# Designing a minibinder against a Bacillota cupin

The target is a cupin from a Bacillota bacterium.

Target sequence: MKKFPEFIRNEKNRVPDAPEGMEGFVFDGADGSQVVLWENSSGGSVGLHSHDYWEYCYVLDGVYEGIVDGKPVTLGPGDECVIPPGVPHEGKHSANYRALDIFGGQRVKR

Starting binder: MTREERIEKALKSFADFLEESQKDAPGALRGEYLRTKGRYIVNVLLDFKDDEEAIERLLDVYENGKLQ

In silico complex, binder last:
Amino acid sequence: MKKFPEFIRNEKNRVPDAPEGMEGFVFDGADGSQVVLWENSSGGSVGLHSHDYWEYCYVLDGVYEGIVDGKPVTLGPGDECVIPPGVPHEGKHSANYRALDIFGGQRVKR
Amino acid sequence: MTREERIEKALKSFADFLEESQKDAPGALRGEYLRTKGRYIVNVLLDFKDDEEAIERLLDVYENGKLQ
Repeated sequence: MKKFPEFIRNEKNRVPDAPEGMEGFVFDGADGSQVVLWENSSGGSVGLHSHDYWEYCYVLDGVYEGIVDGKPVTLGPGDECVIPPGVPHEGKHSANYRALDIFGGQRVKR
Repeated sequence: MTREERIEKALKSFADFLEESQKDAPGALRGEYLRTKGRYIVNVLLDFKDDEEAIERLLDVYENGKLQ
């Protein structure tokens, strides 16, 4: 099972209230952006939501199958998805899933 | 180019990009500036996945906005 290095998985970086089955590890950019590195070992789903900042999602391992602005998307390793502010999105993640999100805002308030 | 030279080039390029994107603070948080930052980090995670030091240095550059 692929995991991020231990320095990433440090408790100080852990995203609180991550979606069920997901672990997230947050890094705050000097510019006010935020990166979250996600892990999901067993698979799961994330319900419909939106936010008021940009999101770029990059799948590193596994598969994301979702609906973004009502349009189905499938992302595998190396694929990118853009989610503009206010755009509803939802989906499910395969087992052994790793991804990077970069947000143009504070996904995690800390 | 050696592996070490590729890593140093990637770190320097990212740091330069972060500095440039900060000149347009609102723009740094959207569009191509935001996408490119994500792409830089992803490329290192994919290309140097067995080099934890390189990944740690890249994330340090992201957090500090400069190469140290």

All the structures and binding effects described here are computed predictions, and none has been measured.

## 1. V42I

What does one extra carbon do at V42, in the binder's second helix?

Prediction: The score is essentially unchanged, so the starting design stays. Valine rests against target Y58 and L100. Isoleucine keeps both and reaches target L60, as does binder L45, but the added nonpolar contact brings no evident benefit.

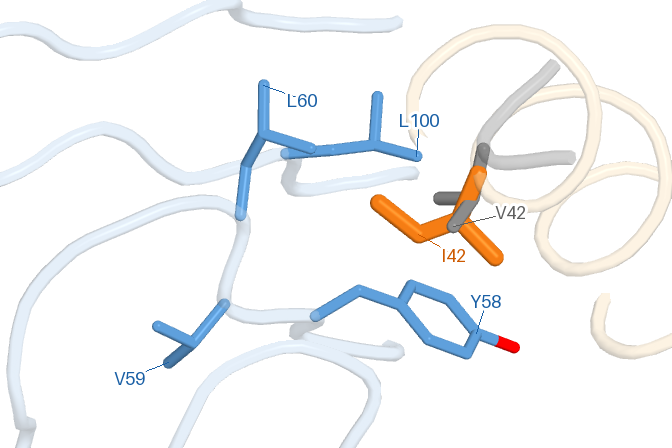
V42I, with the old side chain gray, the new one orange, and target Y58, V59, L60 and L100 blue. Each close-up shows one of several predicted models, with close polar atoms joined by dashes; only those that persist from model to model count as bonds in the text.

## 2. L34D+L45V

Can helix 2 trade two leucines for aspartate and valine?

Prediction: The effect is strongly negative, and the candidate cannot be placed reliably on the target. Binder L34 lay among target W54, Y56, I102, F103 and G104, whereas L45 only grazed the target. Burying a charge in that largely nonpolar patch is the likelier problem, although the replacements are not tested separately.

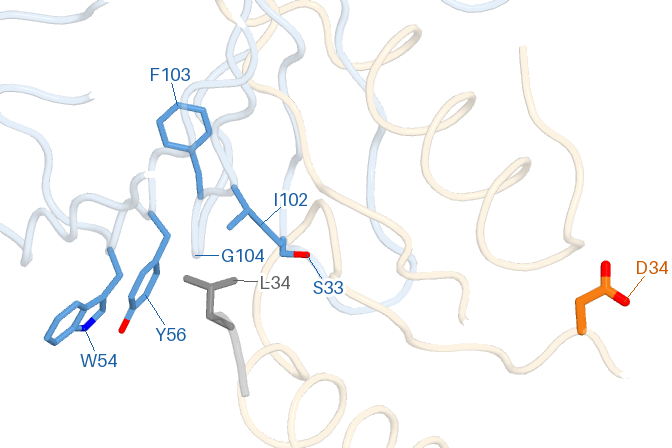
L34D laid onto the earlier pose, with target W54, Y56, I102, F103 and G104.

## 3. R39T

What if R39, in binder helix 2, becomes a short, neutral threonine?

Prediction: This candidate ties with the best design so far. Threonine keeps arginine's contact with target Y58 but gives up the salt bridge to target E80. That bridge seems dispensable, perhaps because binder R35 also pairs with the same glutamate.

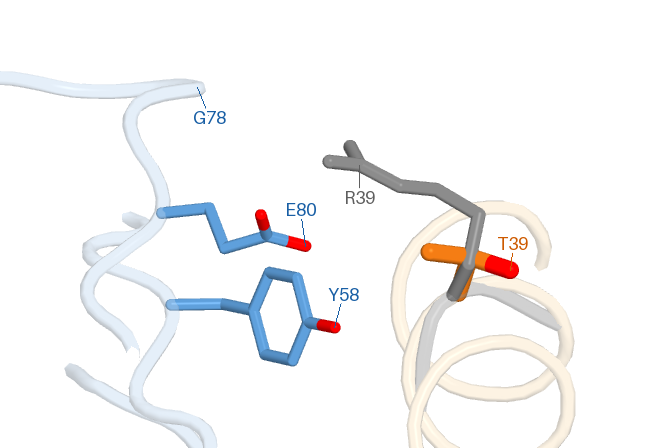
R39T beside target Y58, G78 and E80.

## 4. Y62R+N64Y

How does helix 3 fare with arginine at 62 and tyrosine at 64?

Prediction: It makes a far poorer predicted binder. Binder Y62 lay against target F27, D28, G29 and V35, hydrogen-bonding to A30 and the S33 to V35 stretch. Neither new residue holds a lasting contact, the binder shifts, and its L29 leaves target D31, G32 and S33. Losing the tyrosine's fit is a plausible cause, though N64Y may contribute.

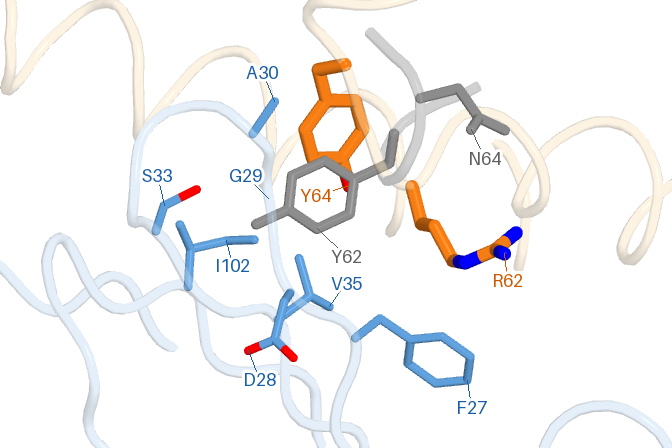
Y62R+N64Y with target F27 to A30, S33, V35 and I102.

## 5. E63W

What happens when tryptophan replaces E63 in binder helix 3?

Prediction: The candidate is markedly inferior by the score. Glutamate leaned on target F27, and tryptophan reaches F7, I8 and L37 as well. However, the binder moves, and despite new contacts elsewhere its L29 loses target D31, G32 and S33. The large ring may win its place at the expense of the overall fit.

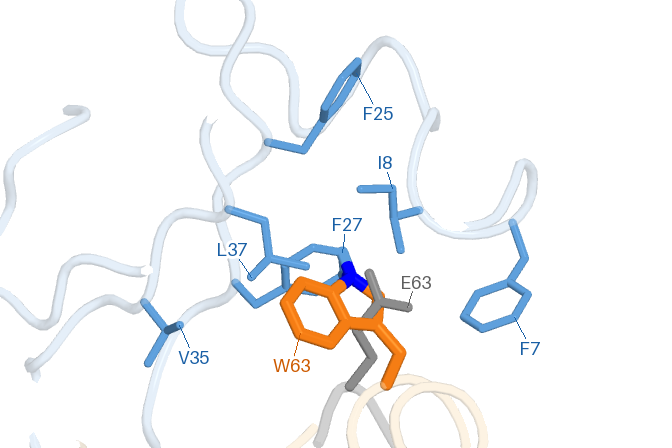
E63W, with the old binder laid onto the new pose, near target F7, I8, F27 and L37.

## 6. E32P

How does a proline behave near the start of helix 2?

Prediction: The effect is positive, and E32P is carried forward. Glutamate had no stable partner, and proline only brushes target Y56, while binder E63 gains a backbone hydrogen bond with target A30. Proline often suits a helix's first turn, so it may help by steadying the binder's shape.

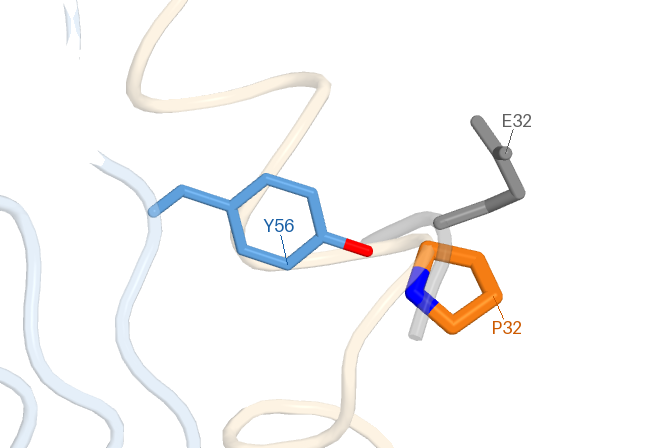
E32P next to target Y56.

## 7. N64A+G65W

What follows from alanine at the end of helix 3 and tryptophan in the loop beyond?

Prediction: The pair is far inferior by the score. Both original residues skimmed target A30. Alanine loses that touch, while tryptophan settles against target G29 and A30. Contacts rearrange elsewhere, with binder Y62 losing its backbone bond to target A30 and binder V42 leaving target L100. Bulk in place of a flexible glycine may be responsible, but neither replacement is isolated.

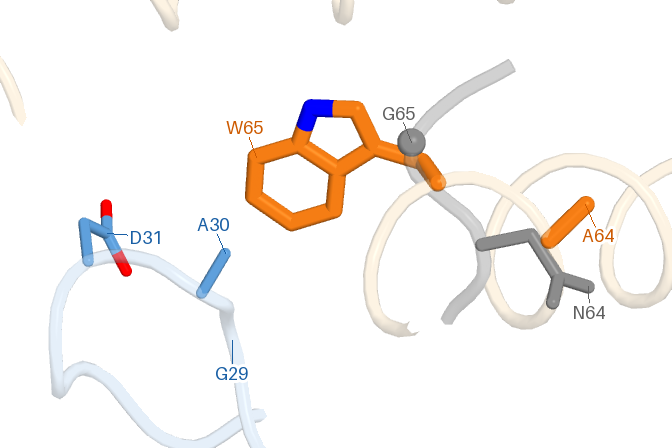
N64A+G65W, with the old binder laid onto the new pose, beside target G29, A30 and D31.

## 8. Q22R

Does a positive charge at position 22, in helix 1, change anything?

Prediction: The effect is neutral, and glutamine stays. It touches target D31, so arginine might be expected to form a salt bridge there. Instead, the longer side chain finds no consistent partner: a nearby opposite charge does not guarantee a pair.

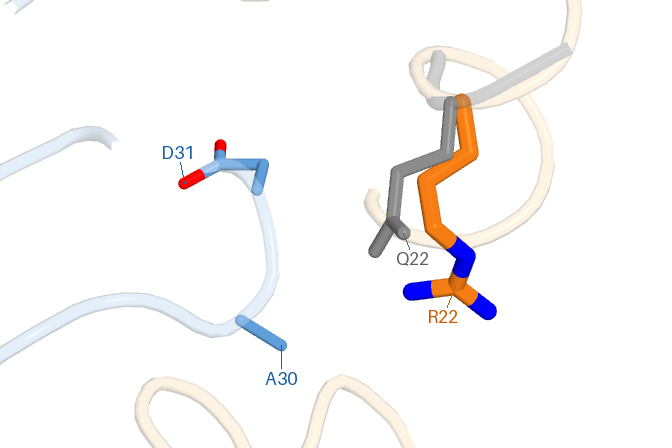
Q22R near target A30 and D31.

## 9. R35Y+L59F

What do new aromatic rings in helices 2 and 3 do together?

Prediction: They give a better predicted binder, which becomes the best design so far. Tyrosine stays against target Y56 and E80, replacing arginine's salt bridge to E80 with a hydrogen bond. Phenylalanine keeps leucine's contacts with target F7, I8 and F27 and adds L37. Fuller coverage of that hydrophobic patch could explain the gain, but the credit belongs to the pair.

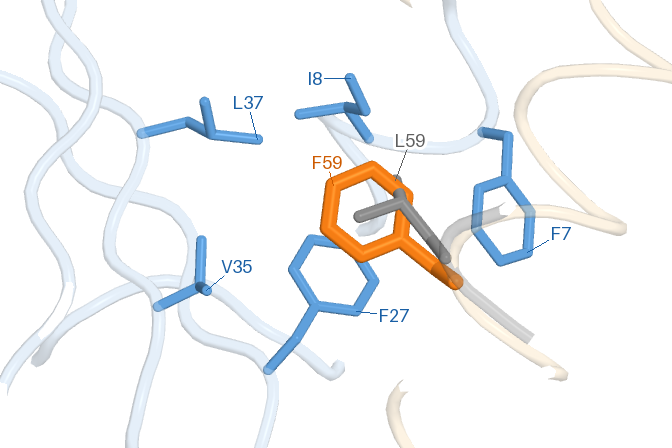
L59F among target F7, I8, F27, V35 and L37.

## 10. L34Y+K37V

What if helix 2 carries tyrosine at 34 and valine at 37?

Prediction: The score hardly moves, and neither replacement is kept. Tyrosine retains target W54, I102 and G104 but loses Y56 and F103. Valine exchanges lysine's salt bridge to target D31 for contact with I102. Binder Y33 now hydrogen-bonds to that aspartate as binder L29 withdraws, so gains and losses may cancel.

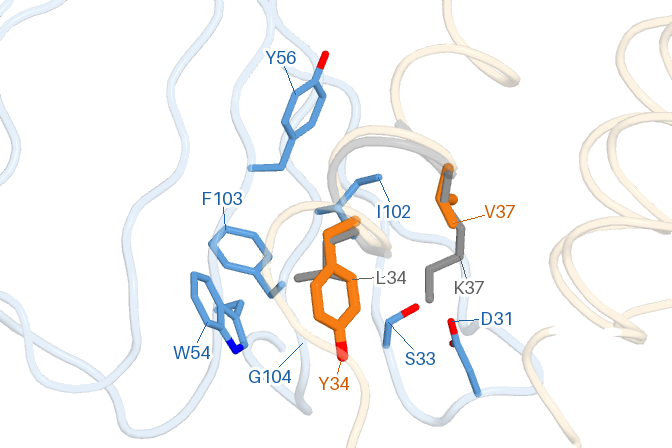
L34Y+K37V with target D31, W54, Y56 and I102 to G104.

## 11. R57K

Does it matter which basic residue occupies position 57 in helix 3?

Prediction: The two are level by the score, and arginine remains. Neither side chain engages the target in a sustained way, and the charge is preserved, so the interface probably feels little difference.

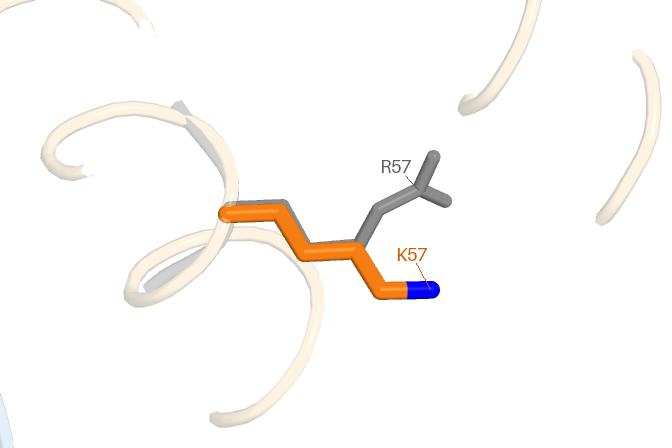
R57K, with no target residue near enough to draw.

## 12. E63Y

How does tyrosine fare at position 63 of helix 3?

Prediction: This is a poorer predicted binder. Glutamate by now only skirts target F27 to A30. Tyrosine presses on target F27, but amid other rearrangements binder R30 loses target W54 and binder Y35 loses its hydrogen bond to target E80. As with tryptophan, a ring here appears to disturb distant contacts.

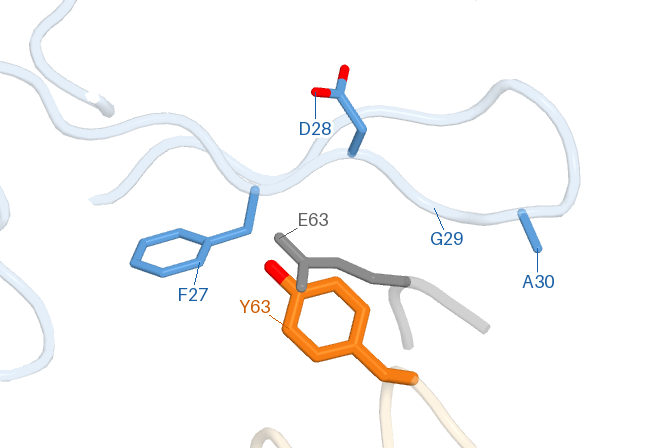
E63Y beside target F27, D28, G29 and A30.

## 13. L29H

What does histidine do in the loop before helix 2?

Prediction: There is no appreciable effect, and leucine is retained. It lay along target D31, G32, S33 and G104, whereas histidine only grazes W54 and G104. Binder R30 also lets go of target W54. This suggests that the loss of binder L29's contacts does not by itself explain the earlier setbacks.

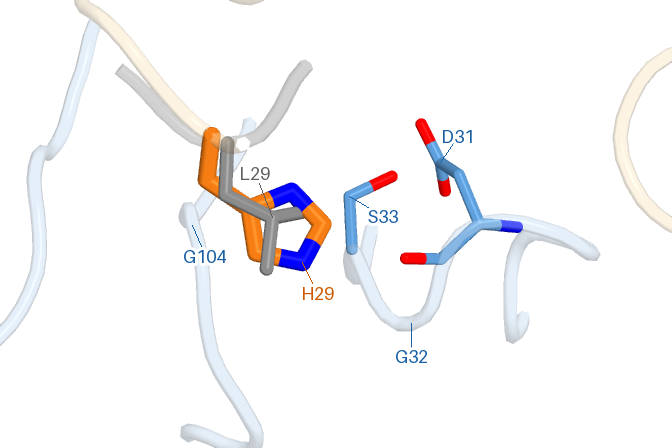
L29H with target D31, G32, S33 and G104.

## 14. I55D

What happens if I55, in binder helix 3, becomes aspartate?

Prediction: The effect is large and negative. Isoleucine nestled against target P5 and I8. Aspartate holds no contact, and the binder adopts a different pose. A carboxylate is costly to remove from water, and these nonpolar neighbours probably offer nothing in return.

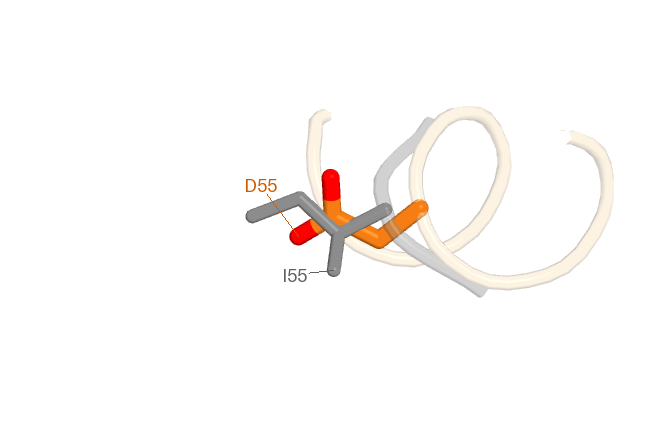
I55D, with the old binder laid onto the new pose and no target residue near enough to draw.

## 15. Y62L

Can leucine stand in for Y62 in binder helix 3?

Prediction: The candidate scores about the same, so tyrosine stays. Leucine keeps target G29 and V35 and the backbone bond with A30. The hydrogen bonds to target S33 and Q34 go, though binder K37 gains one to the serine. Set beside candidate 4, this suggests that nonpolar filling matters more here than the hydroxyl.

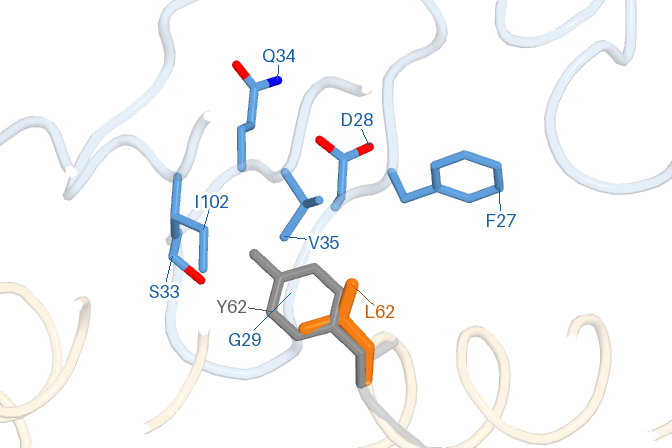
Y62L among target F27 to G29, S33 to V35 and I102.

## 16. V42I

What does V42I do in helix 2 now that the binder carries E32P+R35Y+L59F?

Prediction: It is greatly inferior by the score. Valine still sat against target Y58 and L100, but with isoleucine no dependable binding arrangement emerges. The contacts do not explain why. Since the same replacement was neutral in candidate 1, the intervening changes may have left less room to adjust.

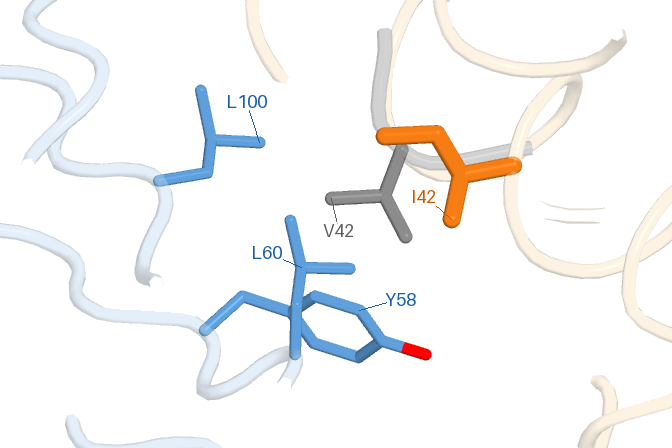
V42I with target Y58, L60 and L100.

## 17. Y35K

How does lysine compare with tyrosine at position 35 of helix 2?

Prediction: Lysine is superior by the score and is carried forward. It keeps the contacts with target Y56 and E80 and turns the hydrogen bond to E80 into a salt bridge, the likely source of the gain. The original arginine also made that bridge, but the two basic residues are never compared directly.

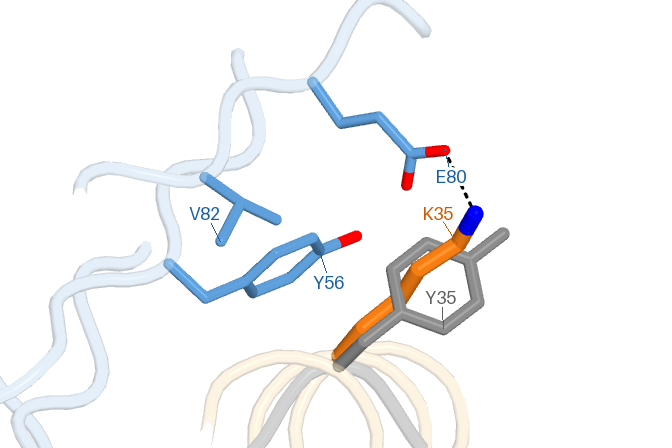
Y35K beside target Y56, E80 and V82.

## 18. L18N

What comes of placing a polar asparagine at position 18 in helix 1?

Prediction: The effect is negative, and leucine stays. It made only glancing contact with target D31, which asparagine loses. Binder L29 leaves target D31, G32 and S33, while binder R30 forms new bonds to target D31 and G104. Leucine may help by supporting the binder's own fold.

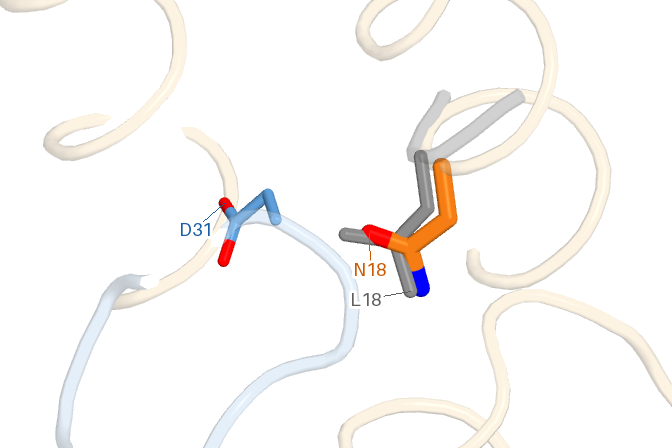
L18N near target D31.

## What this target wants from a binder

The overall best design is candidate 17, which carries E32P+R35K+L59F relative to the start. It is a far better predicted binder than the starting design, and its interface is modelled with confidence.

Final binder: MTREERIEKALKSFADFLEESQKDAPGALRGPYLKTKGRYIVNVLLDFKDDEEAIERLFDVYENGKLQ

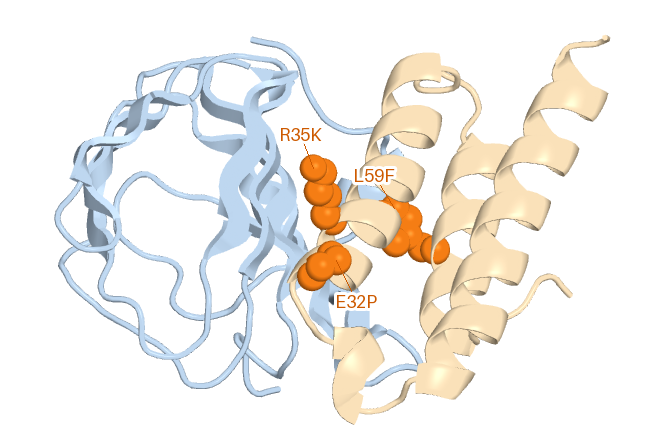
The final complex, with the target pale blue, the binder pale orange and the side chains of E32P+R35K+L59F as orange spheres.

The predictions favor two helices presenting nonpolar faces. On helix 2, binder L34 meets target W54, I102 and F103, while binder I41 and V42 cover target L100, with the valine also reaching Y58. On helix 3, binder I55 and F59 cover the patch formed by target P5, F7, I8, F27 and L37, and binder Y62 sits by target G29 and V35. Leucine or tyrosine serves at binder position 62, and also at 34, where tyrosine is tested only alongside K37V.

Around this core, the predictions favor proline at binder position 32 and lysine at 35, facing target E80. Binder positions 22, 29, 39 and 57 tolerate the replacements tried.

They disfavor aspartate at binder position 55, aromatic rings at 63, asparagine at 18 and, in the later background, isoleucine at 42. Charges at 34 and 62 and bulk at 65 also look risky, though that evidence comes from paired replacements. An added contact is no assurance of better predicted binding, so each replacement is best judged by the fit of the whole interface.